Nanobody variants against Methanocorpusculum lactoylglutathione lyase

The target was lactoylglutathione lyase from Methanocorpusculum.

Target sequence: MQFRMIHNNINVLDLNRSMNFYAEALGLFEVKRIVPESGDVTIVFLGDGRSDHKLELTQITGRTEPYEPGDNGRHLAFSTDDFHRSLEKHQKMGCVKSVNKASGFYYLEDPDGYTVEILPIGRG

Starting nanobody, numbered sequentially rather than by an antibody scheme: QLQLVESGGGLVQAGGSMRLSCAASRNTYNFLVGWHRQAPGKQRELVAKIDGEGTEYADSVKGRFTISRDNTKNTVYLQMNSLKVEDTAVYYCAAFDLETYRQYWGQGTQVTVSS

Predicted complex (target, then binder):
Amino acid sequence: MQFRMIHNNINVLDLNRSMNFYAEALGLFEVKRIVPESGDVTIVFLGDGRSDHKLELTQITGRTEPYEPGDNGRHLAFSTDDFHRSLEKHQKMGCVKSVNKASGFYYLEDPDGYTVEILPIGRG
Amino acid sequence: QLQLVESGGGLVQAGGSMRLSCAASRNTYNFLVGWHRQAPGKQRELVAKIDGEGTEYADSVKGRFTISRDNTKNTVYLQMNSLKVEDTAVYYCAAFDLETYRQYWGQGTQVTVSS
């Protein structure tokens, strides 16, 4: 019996805003879109062109109240082949939440307040 | 395959209350479930929807209608209070499977609000 990670979901208030963030910050792009006839939801899957895993963005039509992060004890992590330059880029974008110099990683905050972890390749 | 059966519609006087039920043929844990309505000569419109993250309502029904779910009975309810003549419509239960991305509809139940 085998299992495979295939995607994780985040709920977002503004789909285009989130898609623009993930494209600019991480180079992610739309690989699939679902718009049911009811119009009650729009779902977009983002990929990196290298892994099978996708980031699913779900926009519930008409929702304006921010999602509550709970205890904020989760994040999605990405590795980068150029840690120094990626940090400079993300600092210039204004999306760096915190930097842990001792452990060699940093966090981003996305438009809905979700935490993204950035690590050099070989860490994790 | 999911089947949805609405019930609880009928005739009610303005200012009254009514509860609609949408019975599903299996659990809807991973579904976005909603109520839509269509008045004569109008397009179908969202009334209320519910998922694991919360509820949403059309502006025209906020404060008067409440959507809720009983997972032990595979049933979603729409409690309609302070009914107005303009609430007269056929009410449809809709369910969108967030896992398989399939859309399901019930056959509808008539709500008629008389003055």

All structures and binding effects here are model predictions, and experiments might show something different.

Variant 1 changed the nanobody from D to M at position 51, E to K at position 53 and Y to M at position 101. The modelled interface deteriorated sharply, leaving no reliable placement on the target. In the starting design, Y101 in CDR3 had rested on a hydrophobic patch formed by target strand residues I34, I43 and F45. In CDR2, E53 had lain against target Y67 and D51 had grazed target I60. Losing the aromatic ring was a plausible cause, though the three mutations could not be separated.

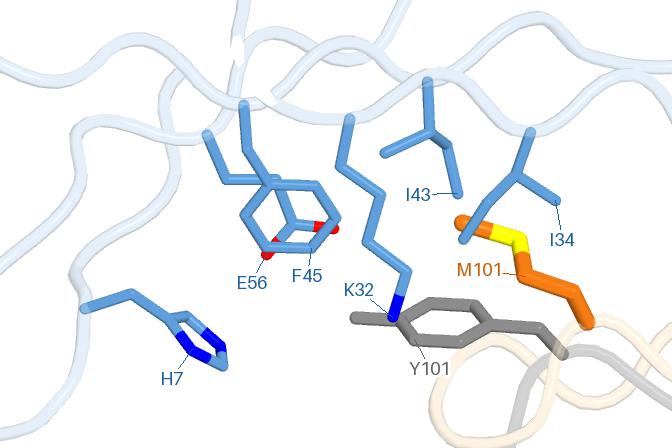
Y to M at position 101, overlaid on the earlier pose near target I34, I43 and F45, with the old side chain gray, the new one orange and target residues blue. Dashes in these pictures mark polar contacts in a single prediction; the discussion ignores those that don't recur across predictions.

Variant 2 combined K to M at position 49, F to L at position 96 and Y to K at position 101. A large deterioration followed, and the model found no dependable binding arrangement. K49 in CDR2 had hydrogen bonded to the backbone of target D40 and T61, which the methionine side chain cannot do. F96 in CDR3 had covered target P36, V41 and I43, so this variant also took two aromatic rings off a nonpolar surface.

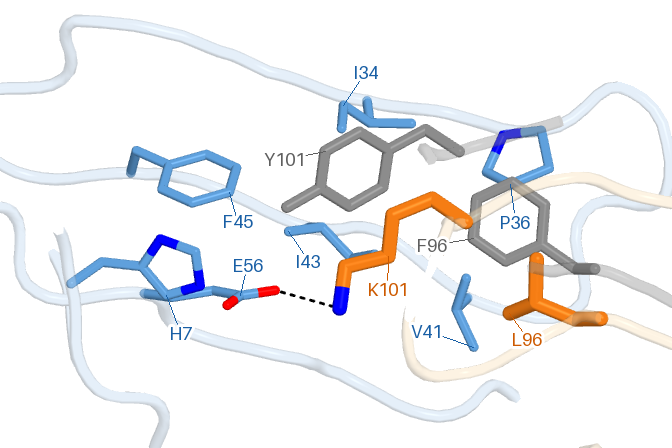
Y to K at position 101 and F to L at position 96, with target P36, V41, I43 and F45.

With L to D at position 32 and D to L at position 51, variant 3 deteriorated greatly at the modelled interface, and its position became uncertain. L32 in CDR1 had sat against target D40 and V41. An aspartate there would face both a like charge and a nonpolar side chain, probably a poor fit on both counts.

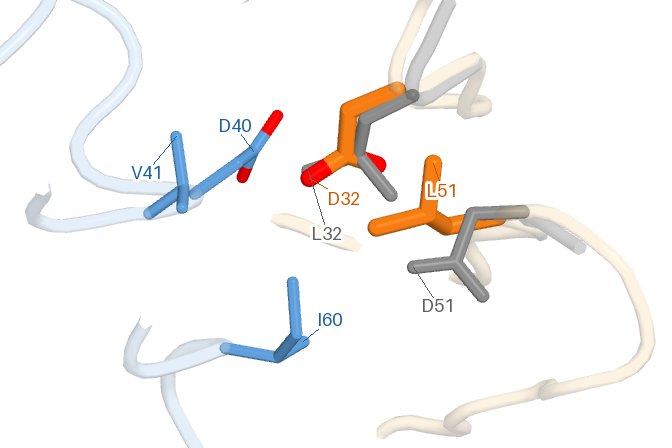
L to D at position 32 and D to L at position 51, overlaid on the earlier pose beside target D40, V41 and I60.

Variant 4 carried E to I at position 56, and the modelled interface improved greatly. This CDR2 glutamate had touched only target R63, whereas isoleucine lay against both G62 and R63 in that loop. Nearby, binder K49 gained a salt bridge with target D40, and binder D51 took over its contact with target I60. A compact nonpolar side chain apparently suited the loop better than an acid did, despite the neighbouring arginine. This variant became the current lead.

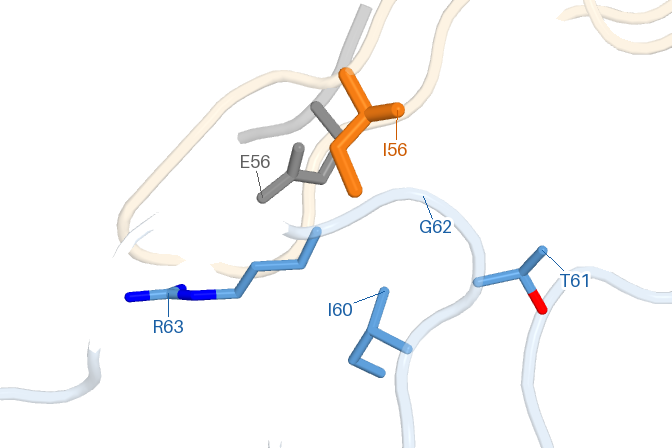
E to I at position 56, with target I60, T61, G62 and R63.

Variant 5 took the current lead and changed I to S at position 56, L to V at position 98 and Y to I at position 101. The modelled interface deteriorated so much that no trustworthy pose remained. Serine offered little of isoleucine's nonpolar surface, while binder L98 had only brushed target I43. In the current lead, Y101 also hydrogen bonded to target E56, and isoleucine could replace neither its hydroxyl nor its ring.

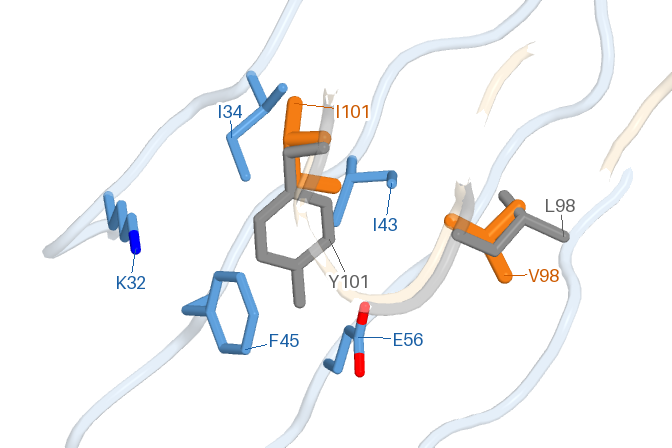
Y to I at position 101 and L to V at position 98, overlaid on the earlier pose near target I34, I43, F45 and E56.

In variant 6, E to W at position 53 and I to W at position 56 made the modelled interface deteriorate severely, with no settled placement. Binder E53 had no stable target contact in the current lead, so the simpler reading was that tryptophan was too bulky for the spot beside target G62 and R63. An effect from position 53 could not be excluded.

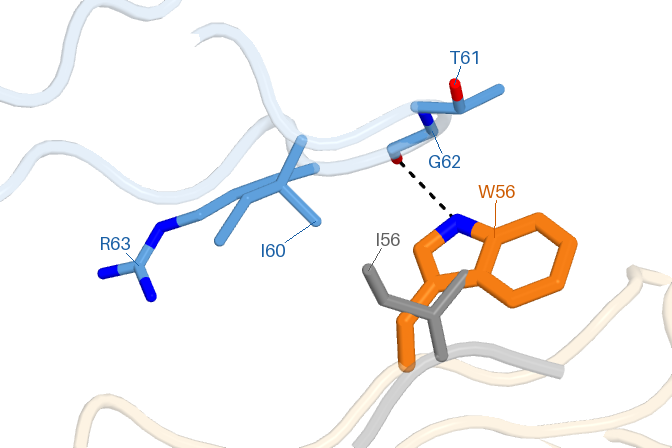
I to W at position 56, beside target I60, T61, G62 and R63.

Variant 7 paired K to Y at position 49 with Y to W at position 101. The modelled interface deteriorated heavily, and the new contacts could not be assigned. Replacing the lysine removed the charge that had paired with target D40. Tryptophan kept position 101 aromatic, but it is larger than tyrosine and lacks the hydroxyl that had reached target E56.

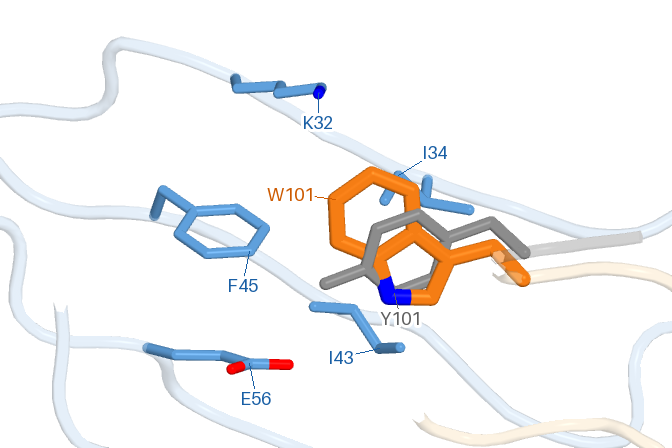
Y to W at position 101, with target I34, I43, F45 and E56.

Variant 8 introduced K to G at position 49, I to L at position 56 and Y to L at position 101. The deterioration was large, and the model could not dock the nanobody convincingly. Glycine left no side chain to meet target D40. Both leucines were hydrophobic, but they may have lacked the shapes that fitted target G62 and R63 and the patch around target F45.

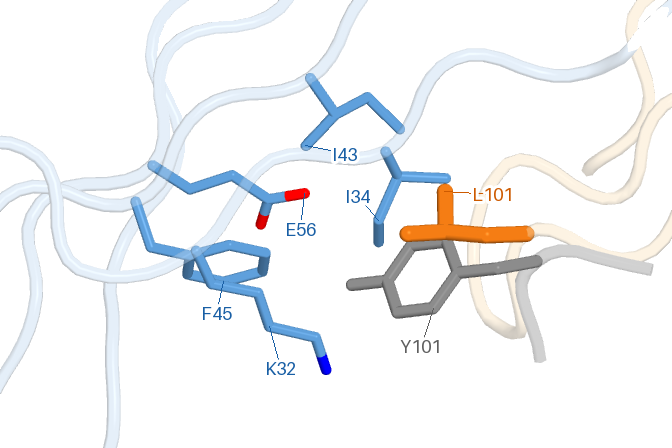
Y to L at position 101, overlaid on the earlier pose near target I34, I43, F45 and E56.

Variant 9 had K to N at position 49 and Q to E at position 103, and the modelled interface improved. N49 gave up the lysine's salt bridge and backbone bonds but hydrogen bonded to target D40. In CDR3, E103 kept the glutamine's hydrogen bond to target S38, added bonds to the backbone of target E37 and S38, and nestled against P36 and S38. Backbone NH groups are good partners for a carboxylate, which may have outweighed the nearby negative charges of target E37 and D40. Both mutations were carried into the current lead.

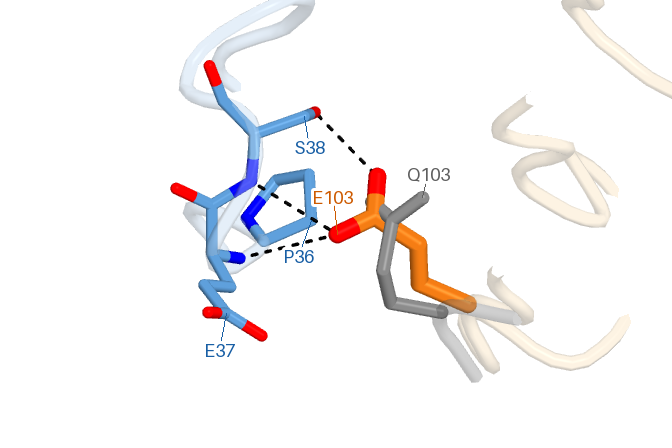
Q to E at position 103, with target P36, E37 and S38.

G to R at position 52, in variant 10, left the modelled interface essentially unchanged. Neither residue made a lasting contact with the target from this CDR2 position. Binder L32 picked up a contact with target V41, but the mutation was not kept.

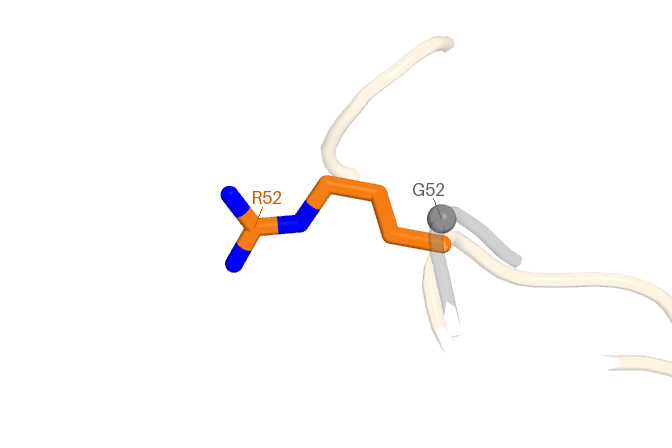
G to R at position 52, with no target residue close enough to draw.

Variant 11 changed L to Q at position 32 and D to V at position 51, and the modelled interface deteriorated. In the current lead, L32 had leaned on target D40 and I60. Q32 instead touched target D40 and V41 and hydrogen bonded to D40, while V51 settled against target I60. Binder N49 lost its own bond to D40, so the glutamine may simply have displaced a useful partner.

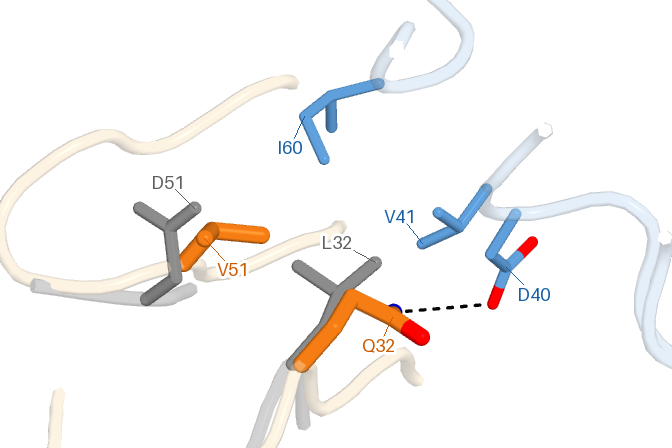
L to Q at position 32 and D to V at position 51, with target D40, V41 and I60.

For variant 12, F to I at position 96 and E to N at position 103 brought a large deterioration in the modelled interface. I96 still met target P36 and V41, but touched D40 in place of I43. N103 retained the hydrogen bonds to target E37 and S38 while losing contact with P36. Both smaller side chains seemed to lack reach, and either could have mattered.

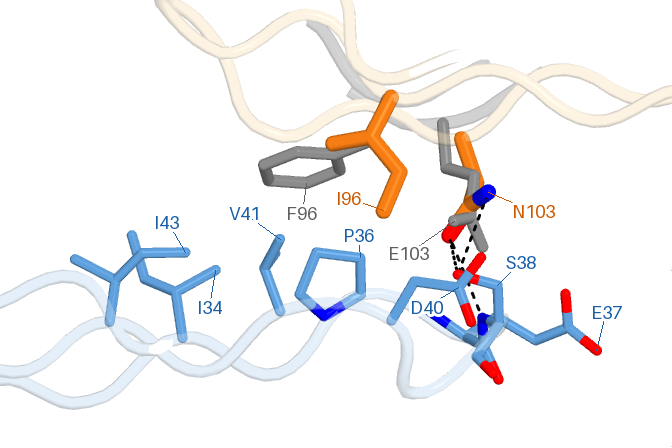
E to N at position 103 and F to I at position 96, with target P36, E37, S38, V41 and I43.

Variant 13 combined L to A at position 32 with Y to F at position 101. The modelled interface deteriorated sharply. A32 lost the leucine's contacts with target D40 and I60 and only skimmed V41, and the bond from binder N49 to target D40 disappeared. F101 still covered target I34, I43 and F45 but could not hydrogen bond to target E56. Keeping the ring was therefore not enough here, although the hydroxyl's share of the loss was unknown.

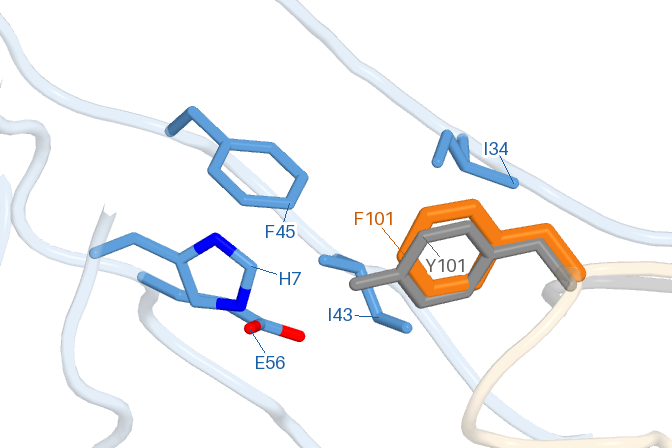
Y to F at position 101, with target I34, I43, F45 and E56.

Variant 14 carried E to G at position 53, G to H at position 54 and L to F at position 98. Together they improved the modelled interface. Binder E53 had only brushed target N11 and R63, so glycine gave up little. H54 reached target R63 and E65 and hydrogen bonded to E65, while F98 reached target V41. Neither position had held a steady contact before, so the larger side chains probably helped by extending the interface. Binder D51 also replaced I56 against target I60. All three mutations joined the current lead.

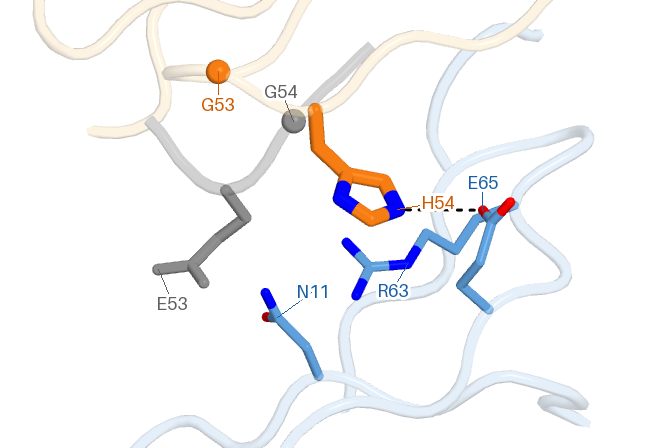
G to H at position 54 and E to G at position 53, with target N11, R63 and E65.

In variant 15, with L to I at position 32, D to S at position 97 and F to L at position 98, the modelled interface deteriorated. I32 kept the contact with target I60 but traded D40 for V41, and L98 lost the phenylalanine's hold on V41. Position 97 had no stable contact either way. As in variants 11 and 13, binder N49 lost its bond to target D40, suggesting that leucine at position 32 helped support it.

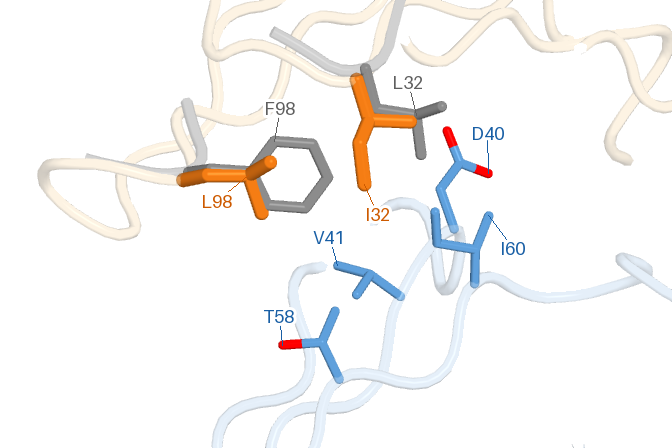
L to I at position 32 and F to L at position 98, with target D40, V41, T58 and I60.

Variant 16 changed N to M at position 49, Y to Q at position 101 and E to R at position 103. The modelled interface deteriorated greatly, with no credible pose to inspect. The mutations removed a hydrogen bond partner for target D40, the ring over target I34, I43 and F45, and the carboxylate at the backbone of target E37 and S38. Placing a positive charge near that acidic loop did not compensate.

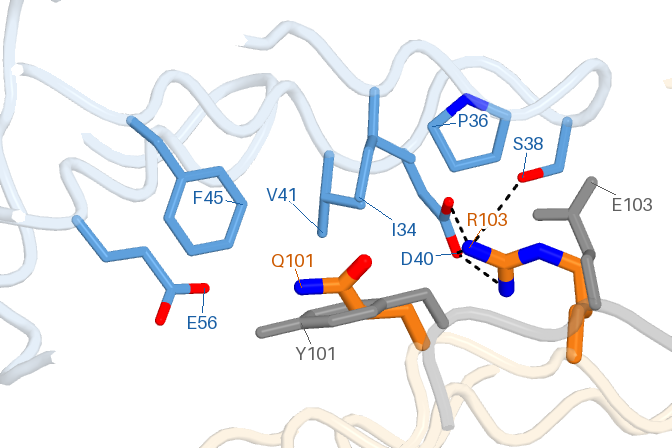
Y to Q at position 101 and E to R at position 103, with target I34, P36, S38, D40, F45 and E56.

The best design overall was variant 14, whose modelled interface was confidently predicted and greatly improved over the start. It carried K to N at position 49, E to G at position 53, G to H at position 54, E to I at position 56, L to F at position 98 and Q to E at position 103.

Final nanobody: QLQLVESGGGLVQAGGSMRLSCAASRNTYNFLVGWHRQAPGKQRELVANIDGGHTIYADSVKGRFTISRDNTKNTVYLQMNSLKVEDTAVYYCAAFDFETYREYWGQGTQVTVSS

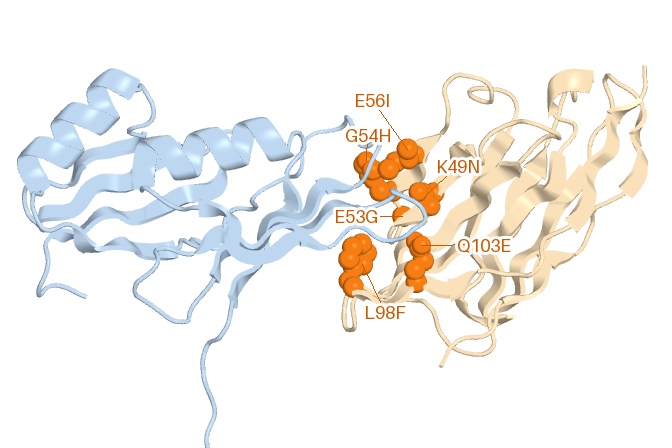
The whole final complex, with the target pale blue, the binder pale orange and the side chains that differ from the start as orange spheres.

For this target, the predictions favored aromatic CDR3 residues over the hydrophobic strands: F96 on target P36, V41 and I43, F98 on V41, and Y101 on I34, I43 and F45 with its hydroxyl at target E56. At the target loop from E37 to D40, they favored hydrogen bonding side chains such as binder N49 and E103, alongside the unmutated framework residues H36, R44 and W105. Binder position 32 did best as leucine, beside target D40 and I60. At the loop from target G62 to E65, the favored binder residues were histidine at position 54 and isoleucine at position 56, the latter being the only gain traced to a single mutation.

The predictions disfavored every variant that replaced binder L32, I56, F96 or Y101, even with a similar residue. Those replacements always came with other mutations, so they argued for keeping this set together without showing how much each residue contributed.